A phenylalanine near the end of the target's last helix offered a broad hydrophobic surface, and the starting nanobody's framework gathered around it. The target was an XRE-family helix-turn-helix transcriptional regulator from Spirochaetales. All structures and binding effects here were computed, and only experiments could confirm them.

Target sequence: MQDLEIRNRVAENIRSIRKSKKLTQFQLAEKANLSEGTIKSIELAHSYPEEKTLSQITDALEIDVVKLFMPASDSFKENKENAAKLKSAIASDVRNYVNEVLKEFE

Starting nanobody: QVQLVESGGGLVQPGGSLRLSCAASGFTLSDFLMIWVRQAPGKGPEWIAYIIDDLIGYRDDSTKGRFTISRDNAKNTLYLQMTSLKPEDTALYYCARARYSYRLNLYRGPGTQVTVSS

Co-folded model of the target and the binder:
């Protein structure tokens, strides 16, 4: 998957999830301890959040980061073959993560 | 406050079926990675199935053939439908919420006992 495609997907998912949680860009920025300009730039796909910024956003939205990379289920902009390949790669990453989490279960 | 409470376990004969439930509170279940985990006496924990968004995974093909993970978002409840139960499935079954950041905050309930015996 090309870097621009990933950036656009993350931007669209952040915006969609933020709206579904009834938050303005300012409110999300405040909850995430980020500037509103940072949120605006990320949602416009003008910048891509680094690992720390991504964690701040997902903590503020109260979601697992995996949701930011999921292809839209009914987006006309999504190539179905590329979406299936992405879901397969995500599934492999999730399986590895589940195995790691179980080490801390007990 | 995050809370998970499993139910639906019990004693069942080989070949039987059970549906486990996990009631979640303090968070929206569909926004997180949810996992069914079991632990038999004297053994380490074993994950069975996970769900995040519309992505579902199972430990192996045998598990996928007999067990089905699902959720009801309106009830904020996770399910594990188990069929064709075998004595080897005897274990304490847990519902768990995982956190991506690798922090040591795995949330889980007290578990529900499943015993498969003739």
């Amino acid at each position: 998957m090309q870097d621009l495609e990933i950036r656009n997907r993350v931007a669209e998912n952040i915006r969609s999830i933020r709206k579904s949680k009834k938050l303005t860009q300012f409110q999300l920025a405040e909850k995430a301890n980020l500037s509103e300009g940072t949120i605006k730039s990320i949602e416009l796909a003008h910048s891509y959040p680094e690992e720390k910024t991504l964690s701040q956003i997902t903590d503020a939205l109260e979601i697992d980061v995996v949701k930011l990379f999921m292809p839209a289920s009914d987006s006309f902009k999504e190539n179905k073959e590329n979406a299936a390949k992405l879901k397969s790669a995500i599934a492999s990453d999730v399986r590895n993560y589940v195995n790691e989490v179980l080490k801390e279960f007990e | 406050q995050v809370q998970l409470v499993e139910s639906g376990g019990g004693l069942v004969q080989p070949g039987g079926s059970l549906r486990l439930s996990c009631a979640a509170s303090g968070f929206t279940l569909s926004d997180f990675l949810m996992i069914w985990v079991r632990q038999a006496p004297g053994k380490g924990p074993e994950w069975i199935a996970y769900i995040i968004d519309d992505l579902i995974g199972y430990r192996d093909d045998s598990t996928k053939g007999r067990f089905t993970i699902s959720r009801d978002n309106a009830k904020n409840t996770l399910y594990l439908q188990m069929t064709s139960l075998k004595p080897e499935d005897t274990a304490l079954y847990y519902c768990a919420r995982a956190r991506y950041s690798y922090r040591l905050n795995l949330y889980r309930g007290p578990g529900t006992q499943v015993t498969v015996s003739s």

Numbered sequentially along each chain, that residue was target F105, met by binder V37, P45, Y94, L106 and R108. The nanobody's binding loops, CDR1 to CDR3, also reached the target's D59 to K67 stretch and earlier turns of the last helix.

## Step 1: L55V

With L55V, the binder was predicted to end up binding far worse. In CDR2, L55 had rested against target I90 and A91, and the variant could not be placed reliably. The shorter valine may have lacked the reach for that hydrophobic patch. Leucine stayed.

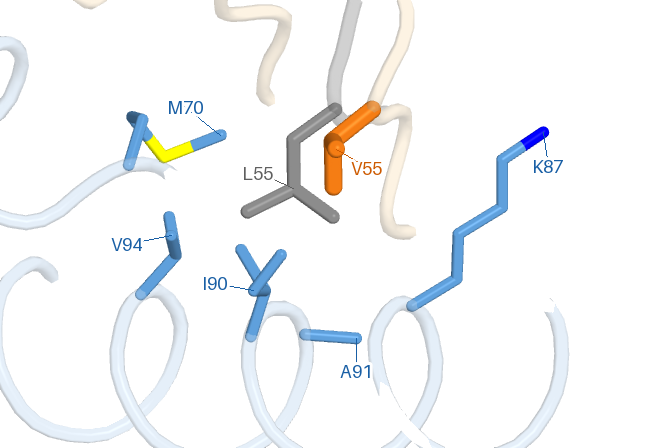
L55V, with the old side chain gray, the new one orange, and target M70, K87, I90, A91 and V94 blue. Each close-up shows one of several predicted models, with close polar atoms joined by dashes; the discussion ignores those that don't recur across predictions.

## Step 2: R59Y

Next to the working design, R59Y was predicted to bind far worse. Binder R59 had hydrogen-bonded to target R95 through its backbone, which tyrosine could also do, so that contact did not explain why no dependable complex emerged. The edit was dropped.

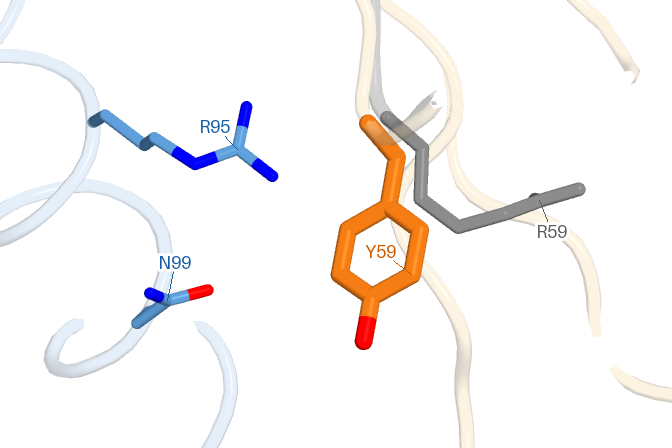
R59Y beside target R95 and N99.

## Step 3: Y50N, R99L, Y100V

For Y50N, R99L and Y100V together, the computed binding outlook was strongly negative. Binder Y50 had contacted target A91, V94 and V98, R99 had formed a salt bridge with target D59, and Y100 had leaned on target V65. The variant found no convincing position, possibly from losing both aromatic surface and charge. None of the edits was kept.

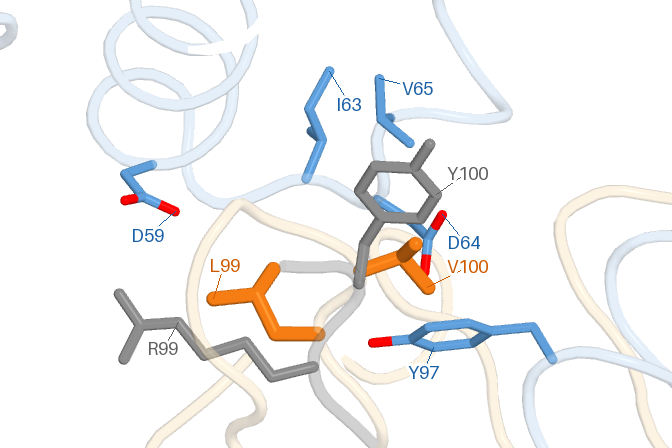
Y100V and R99L with target D59, I63, D64, V65 and Y97.

## Step 4: Y102W, L106I

As for Y102W with L106I, predicted binding ended up about as before. In CDR3, W102 reached target S55, where tyrosine had lacked a lasting partner, and the similarly hydrophobic I106 preserved contact with target V101 and F105. The added contact brought no evident benefit, and the working design stood.

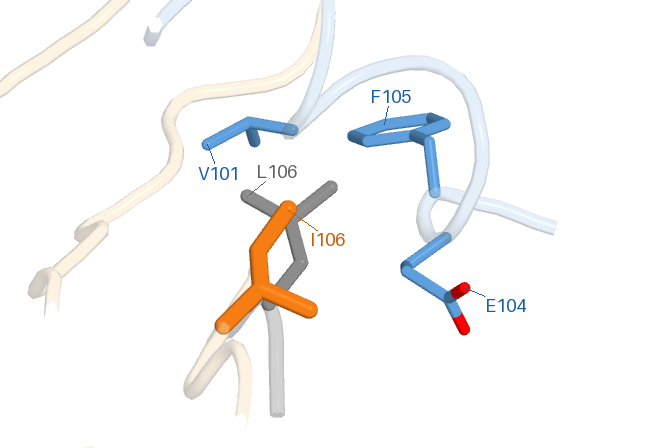
L106I near target V101, E104 and F105.

## Step 5: Y100L

Compared with the working design, Y100L was predicted to bind worse. Binder Y100 had touched target V65 and made a backbone hydrogen bond to target Y97. Leucine instead bonded through its backbone to target D64 and lay against V66 and Y97. The flat ring perhaps fitted this surface better, and it was retained.

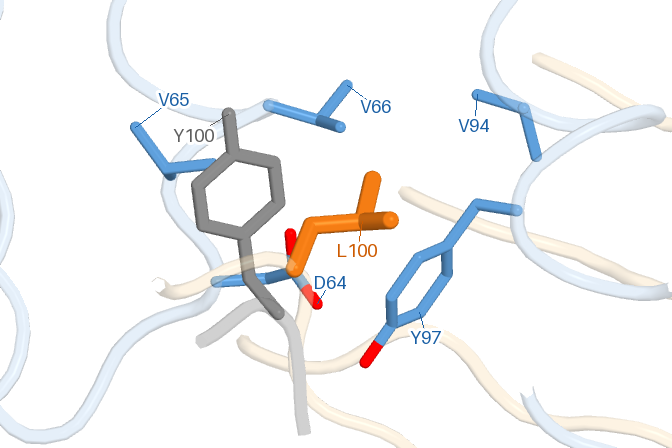
Y100L among target D64, V65, V66, V94 and Y97.

## Step 6: F32N

The predicted outlook for F32N was neutral. In CDR1, F32 had covered target E62 and I63, whereas asparagine only grazed E62 and D64. Binder R99 also lost its salt bridge to target D59, and binder L104 left target E104. These losses apparently cost little, but the edit was not adopted.

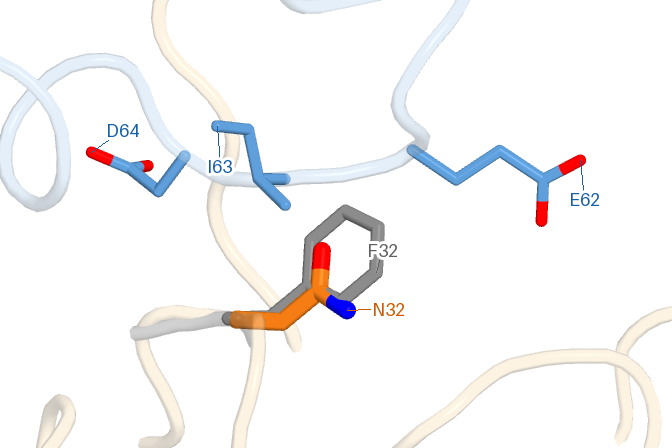
F32N beside target E62, I63 and D64.

## Step 7: D54N, L55Y, R99Q

With D54N, L55Y and R99Q, modelled binding ended up far worse. The edits removed the charges paired with target K87 and D59 and enlarged the side chain facing target I90 and A91. No reliable arrangement emerged, and no single edit could be blamed. The set was discarded.

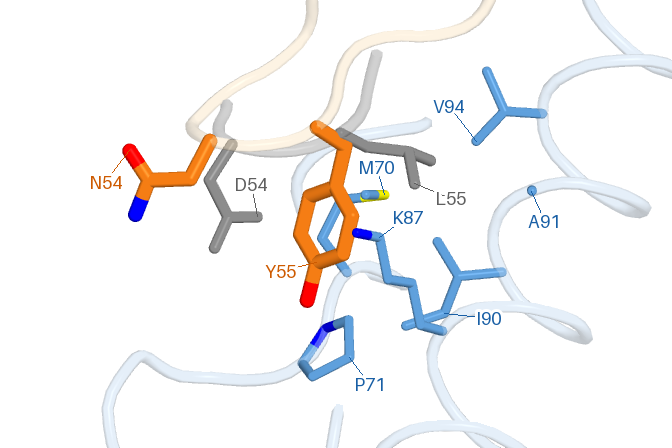
L55Y and D54N near target M70, K87, I90 and A91.

## Step 8: Y102P, N105R

Next to the working design, the Y102P and N105R variant was predicted to bind better. Neither CDR3 position had held a steady contact, and afterward only R105 brushed target E104. Elsewhere, binder L33 gained a backbone hydrogen bond to target D64 and contact with V98, while salt bridges to target K67, K87 and D59 were lost. Proline may have stiffened the loop and shifted the fit, though its effect was not isolated. Both edits entered the working design.

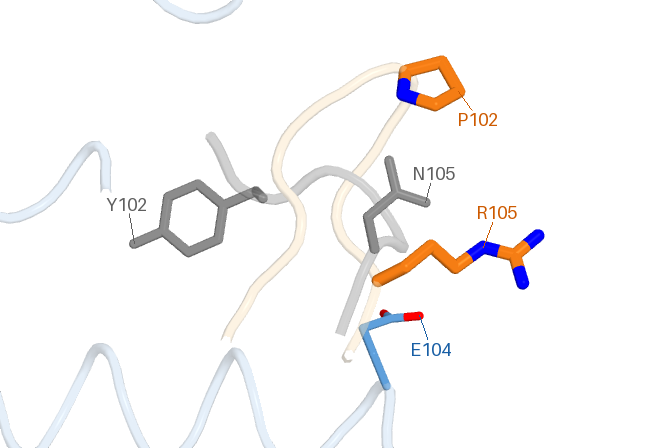
Y102P and N105R near target E104, with the old binder laid onto the new pose.

## Step 9: D31T

For D31T, the computed outlook was negative. Binder D31 had paired with target K21 and nestled against I63. Threonine kept the backbone bond to target D64 and added a hydrogen bond to the backbone of E62, but this apparently could not replace the charge pair. Aspartate stayed.

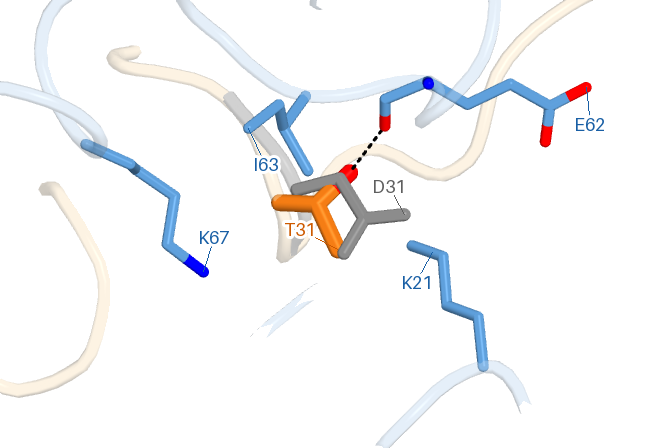
D31T with target K21, E62, I63 and K67.

## Step 10: L55Y

As for L55Y alone, the binder was predicted to bind better. Leucine had touched target I90, A91 and V94, while tyrosine kept I90 and reached M70 and F76. Methionine and phenylalanine are good partners for an aromatic ring, which plausibly explained the gain. The edit was carried forward, and it suggested that step 7 had suffered from its other edits or its earlier background.

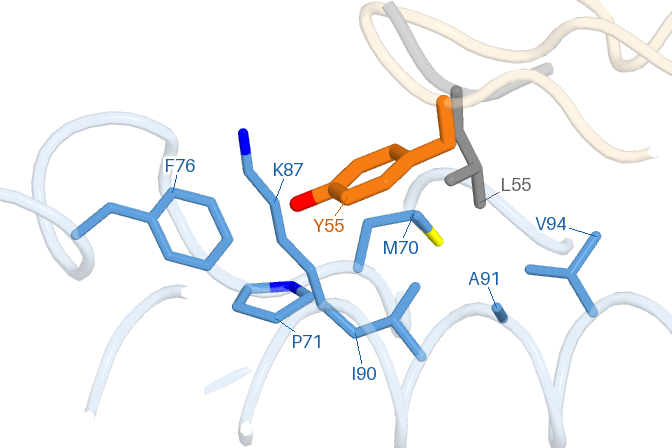
L55Y among target M70, F76, I90, A91 and V94.

## Step 11: F32H, Y55F, Y58F

Against the working design, the F32H, Y55F and Y58F variant was predicted to bind worse. Binder H32 exchanged contact with target E62 for a hydrogen bond to the D64 backbone. Binder F55 and F58 kept their partners despite losing their hydroxyls. The contacts gave no clear cause, and the edits were dropped.

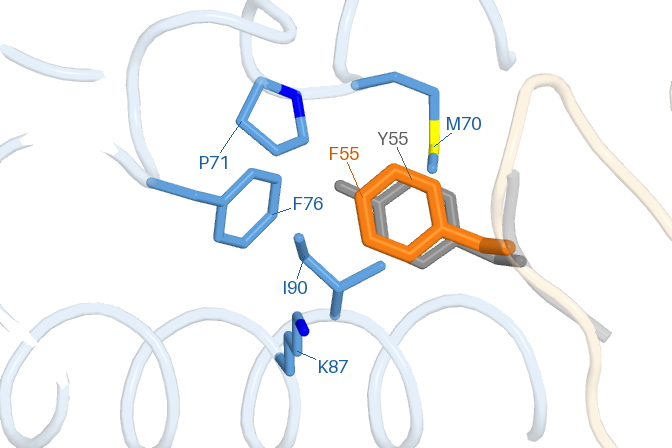
Y55F beside target M70, F76 and I90.

## Step 12: D31G

The predicted outlook for D31G was strongly negative. Glycine preserved the backbone bond to target D64 but had no side chain for K21 or I63, and CDR3 lost hydrogen bonds to target E51 and D59. Together with D31T, this implied that the backbone bond alone was insufficient. D31 remained.

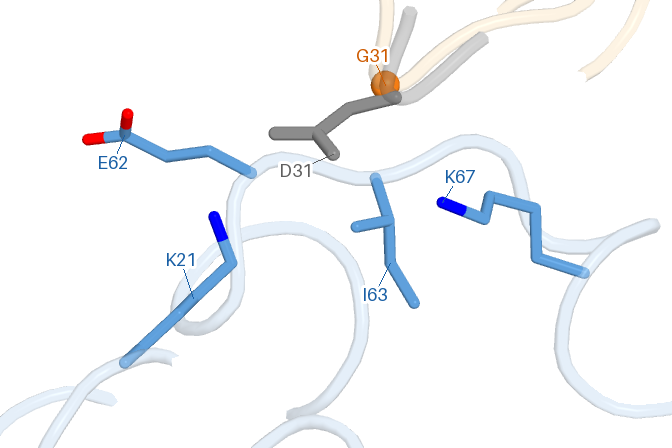
D31G with target K21, E62, I63 and K67.

## Step 13: D54G

With D54G, predicted binding ended up worse. Neither residue held a steady target contact, yet binder R59 lost its backbone bond to target R95. Glycine's flexibility may have loosened CDR2, an indirect cost. The edit was set aside.

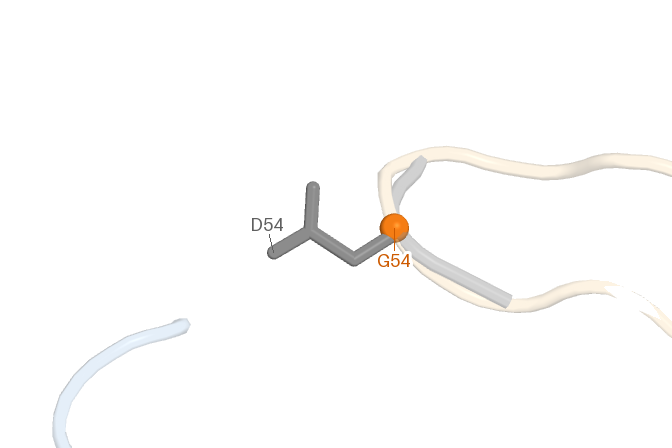
D54G, with no target residue close enough to be drawn.

## Step 14: L33I, Y55F, A98S

Next to the working design, the L33I, Y55F and A98S variant was predicted to bind far worse. Binder L33 had lain against target Y97 and V98, binder Y55 against target M70, F76 and I90, and binder A98 against target V101. The variant had no trustworthy placement. Altered branching or a polar serine might have disturbed this hydrophobic face, but the effects were inseparable, and nothing was kept.

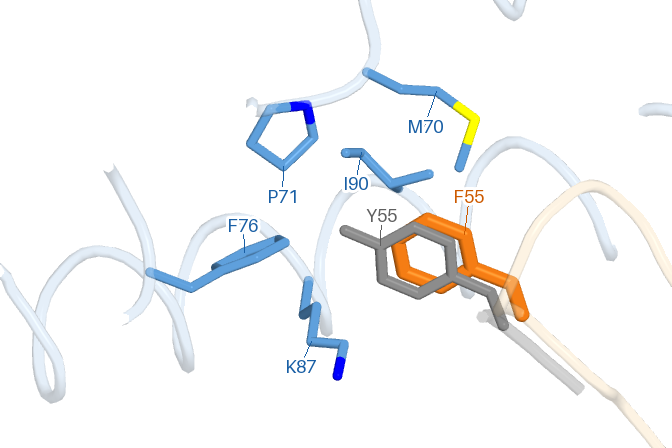
Y55F near target M70, P71, F76, K87 and I90.

## Step 15: I56K, R99K, R105F

For I56K, R99K and R105F, the computed outlook was positive. Binder K99 restored the salt bridge to target D59 that arginine had lost. Binder position 56 still had no regular partner, and binder F105, like the arginine before it, only skimmed target E104. Binder I52 also gained contact with target M70. The restored charge pair was a plausible contributor, though untested alone. All three edits joined the working design.

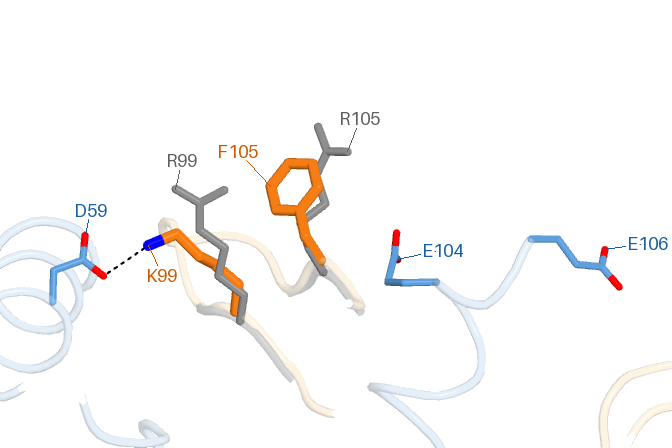
R105F and R99K with target D59, E104 and E106.

## Step 16: L104Y

As for L104Y, the binder was expected to bind about as well as before. Both side chains met target Y97, E100 and V101, so the larger ring seemed to add little. Binder L33 shifted from target D64 and V98 toward V94. Leucine stayed at position 104.

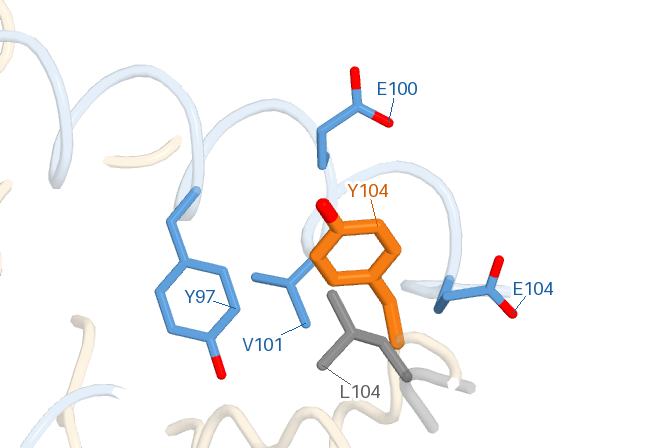
L104Y against target Y97, E100, V101 and E104.

## Step 17: S30Q, F32Y, L104H

Compared with the working design, the S30Q, F32Y and L104H variant was predicted to bind far worse. Binder Q30 only grazed target K67, as serine had, and binder Y32 added a hydrogen bond to the target I63 backbone. Binder H104 kept target V101 but lost Y97 and E100, while binder L33, I35 and I52 shed hydrophobic contacts. Thinner packing may have outweighed the new bond, and the edits were rejected.

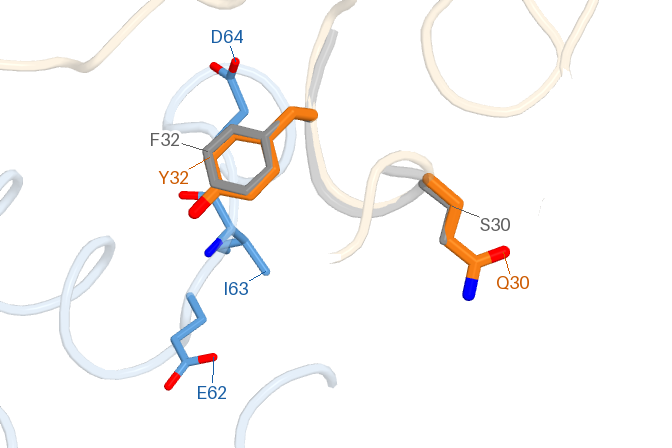
F32Y and S30Q beside target E62, I63 and D64.

## The final design

The best design came from step 15 and carried L55Y, I56K, R99K, Y102P and N105F. It was predicted to bind far better than the start.

Final sequence: QVQLVESGGGLVQPGGSLRLSCAASGFTLSDFLMIWVRQAPGKGPEWIAYIIDDYKGYRDDSTKGRFTISRDNAKNTLYLQMTSLKPEDTALYYCARAKYSPRLFLYRGPGTQVTVSS

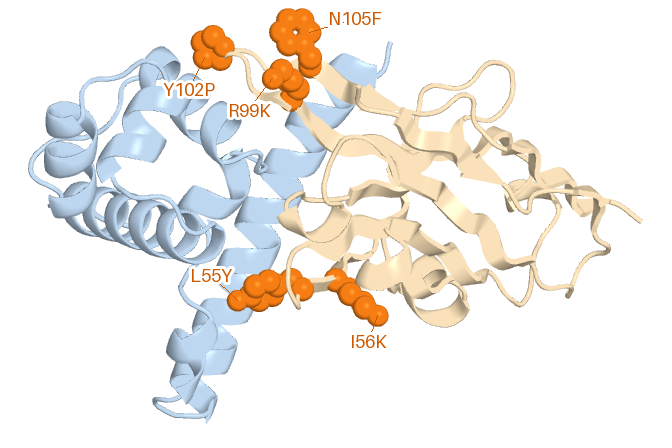
The final complex, with the target pale blue, the binder pale orange, and side chains that differ from the start as orange spheres.

The predictions favored hydrophobic cover along the target's V94 to F105 surface, supplied by binder L33, I35, V37, P45, W47, Y50, A98, L104 and L106, though most of these were never varied alone. The clearest preferences in the binder were an acidic residue at 31 for target K21, tyrosine at 55 for target M70, F76 and I90, and tyrosine over leucine at 100. Lysine at 99, facing target D59, and proline at 102 were favored only in combination with other edits.

The predictions argued against shortening binder residue 55, removing the charge at 31, and placing glycine at 54 or tyrosine at 59. They leaned toward keeping close hydrophobic packing and the charge pair with target K21, whose loss an extra hydrogen bond did not appear to repay.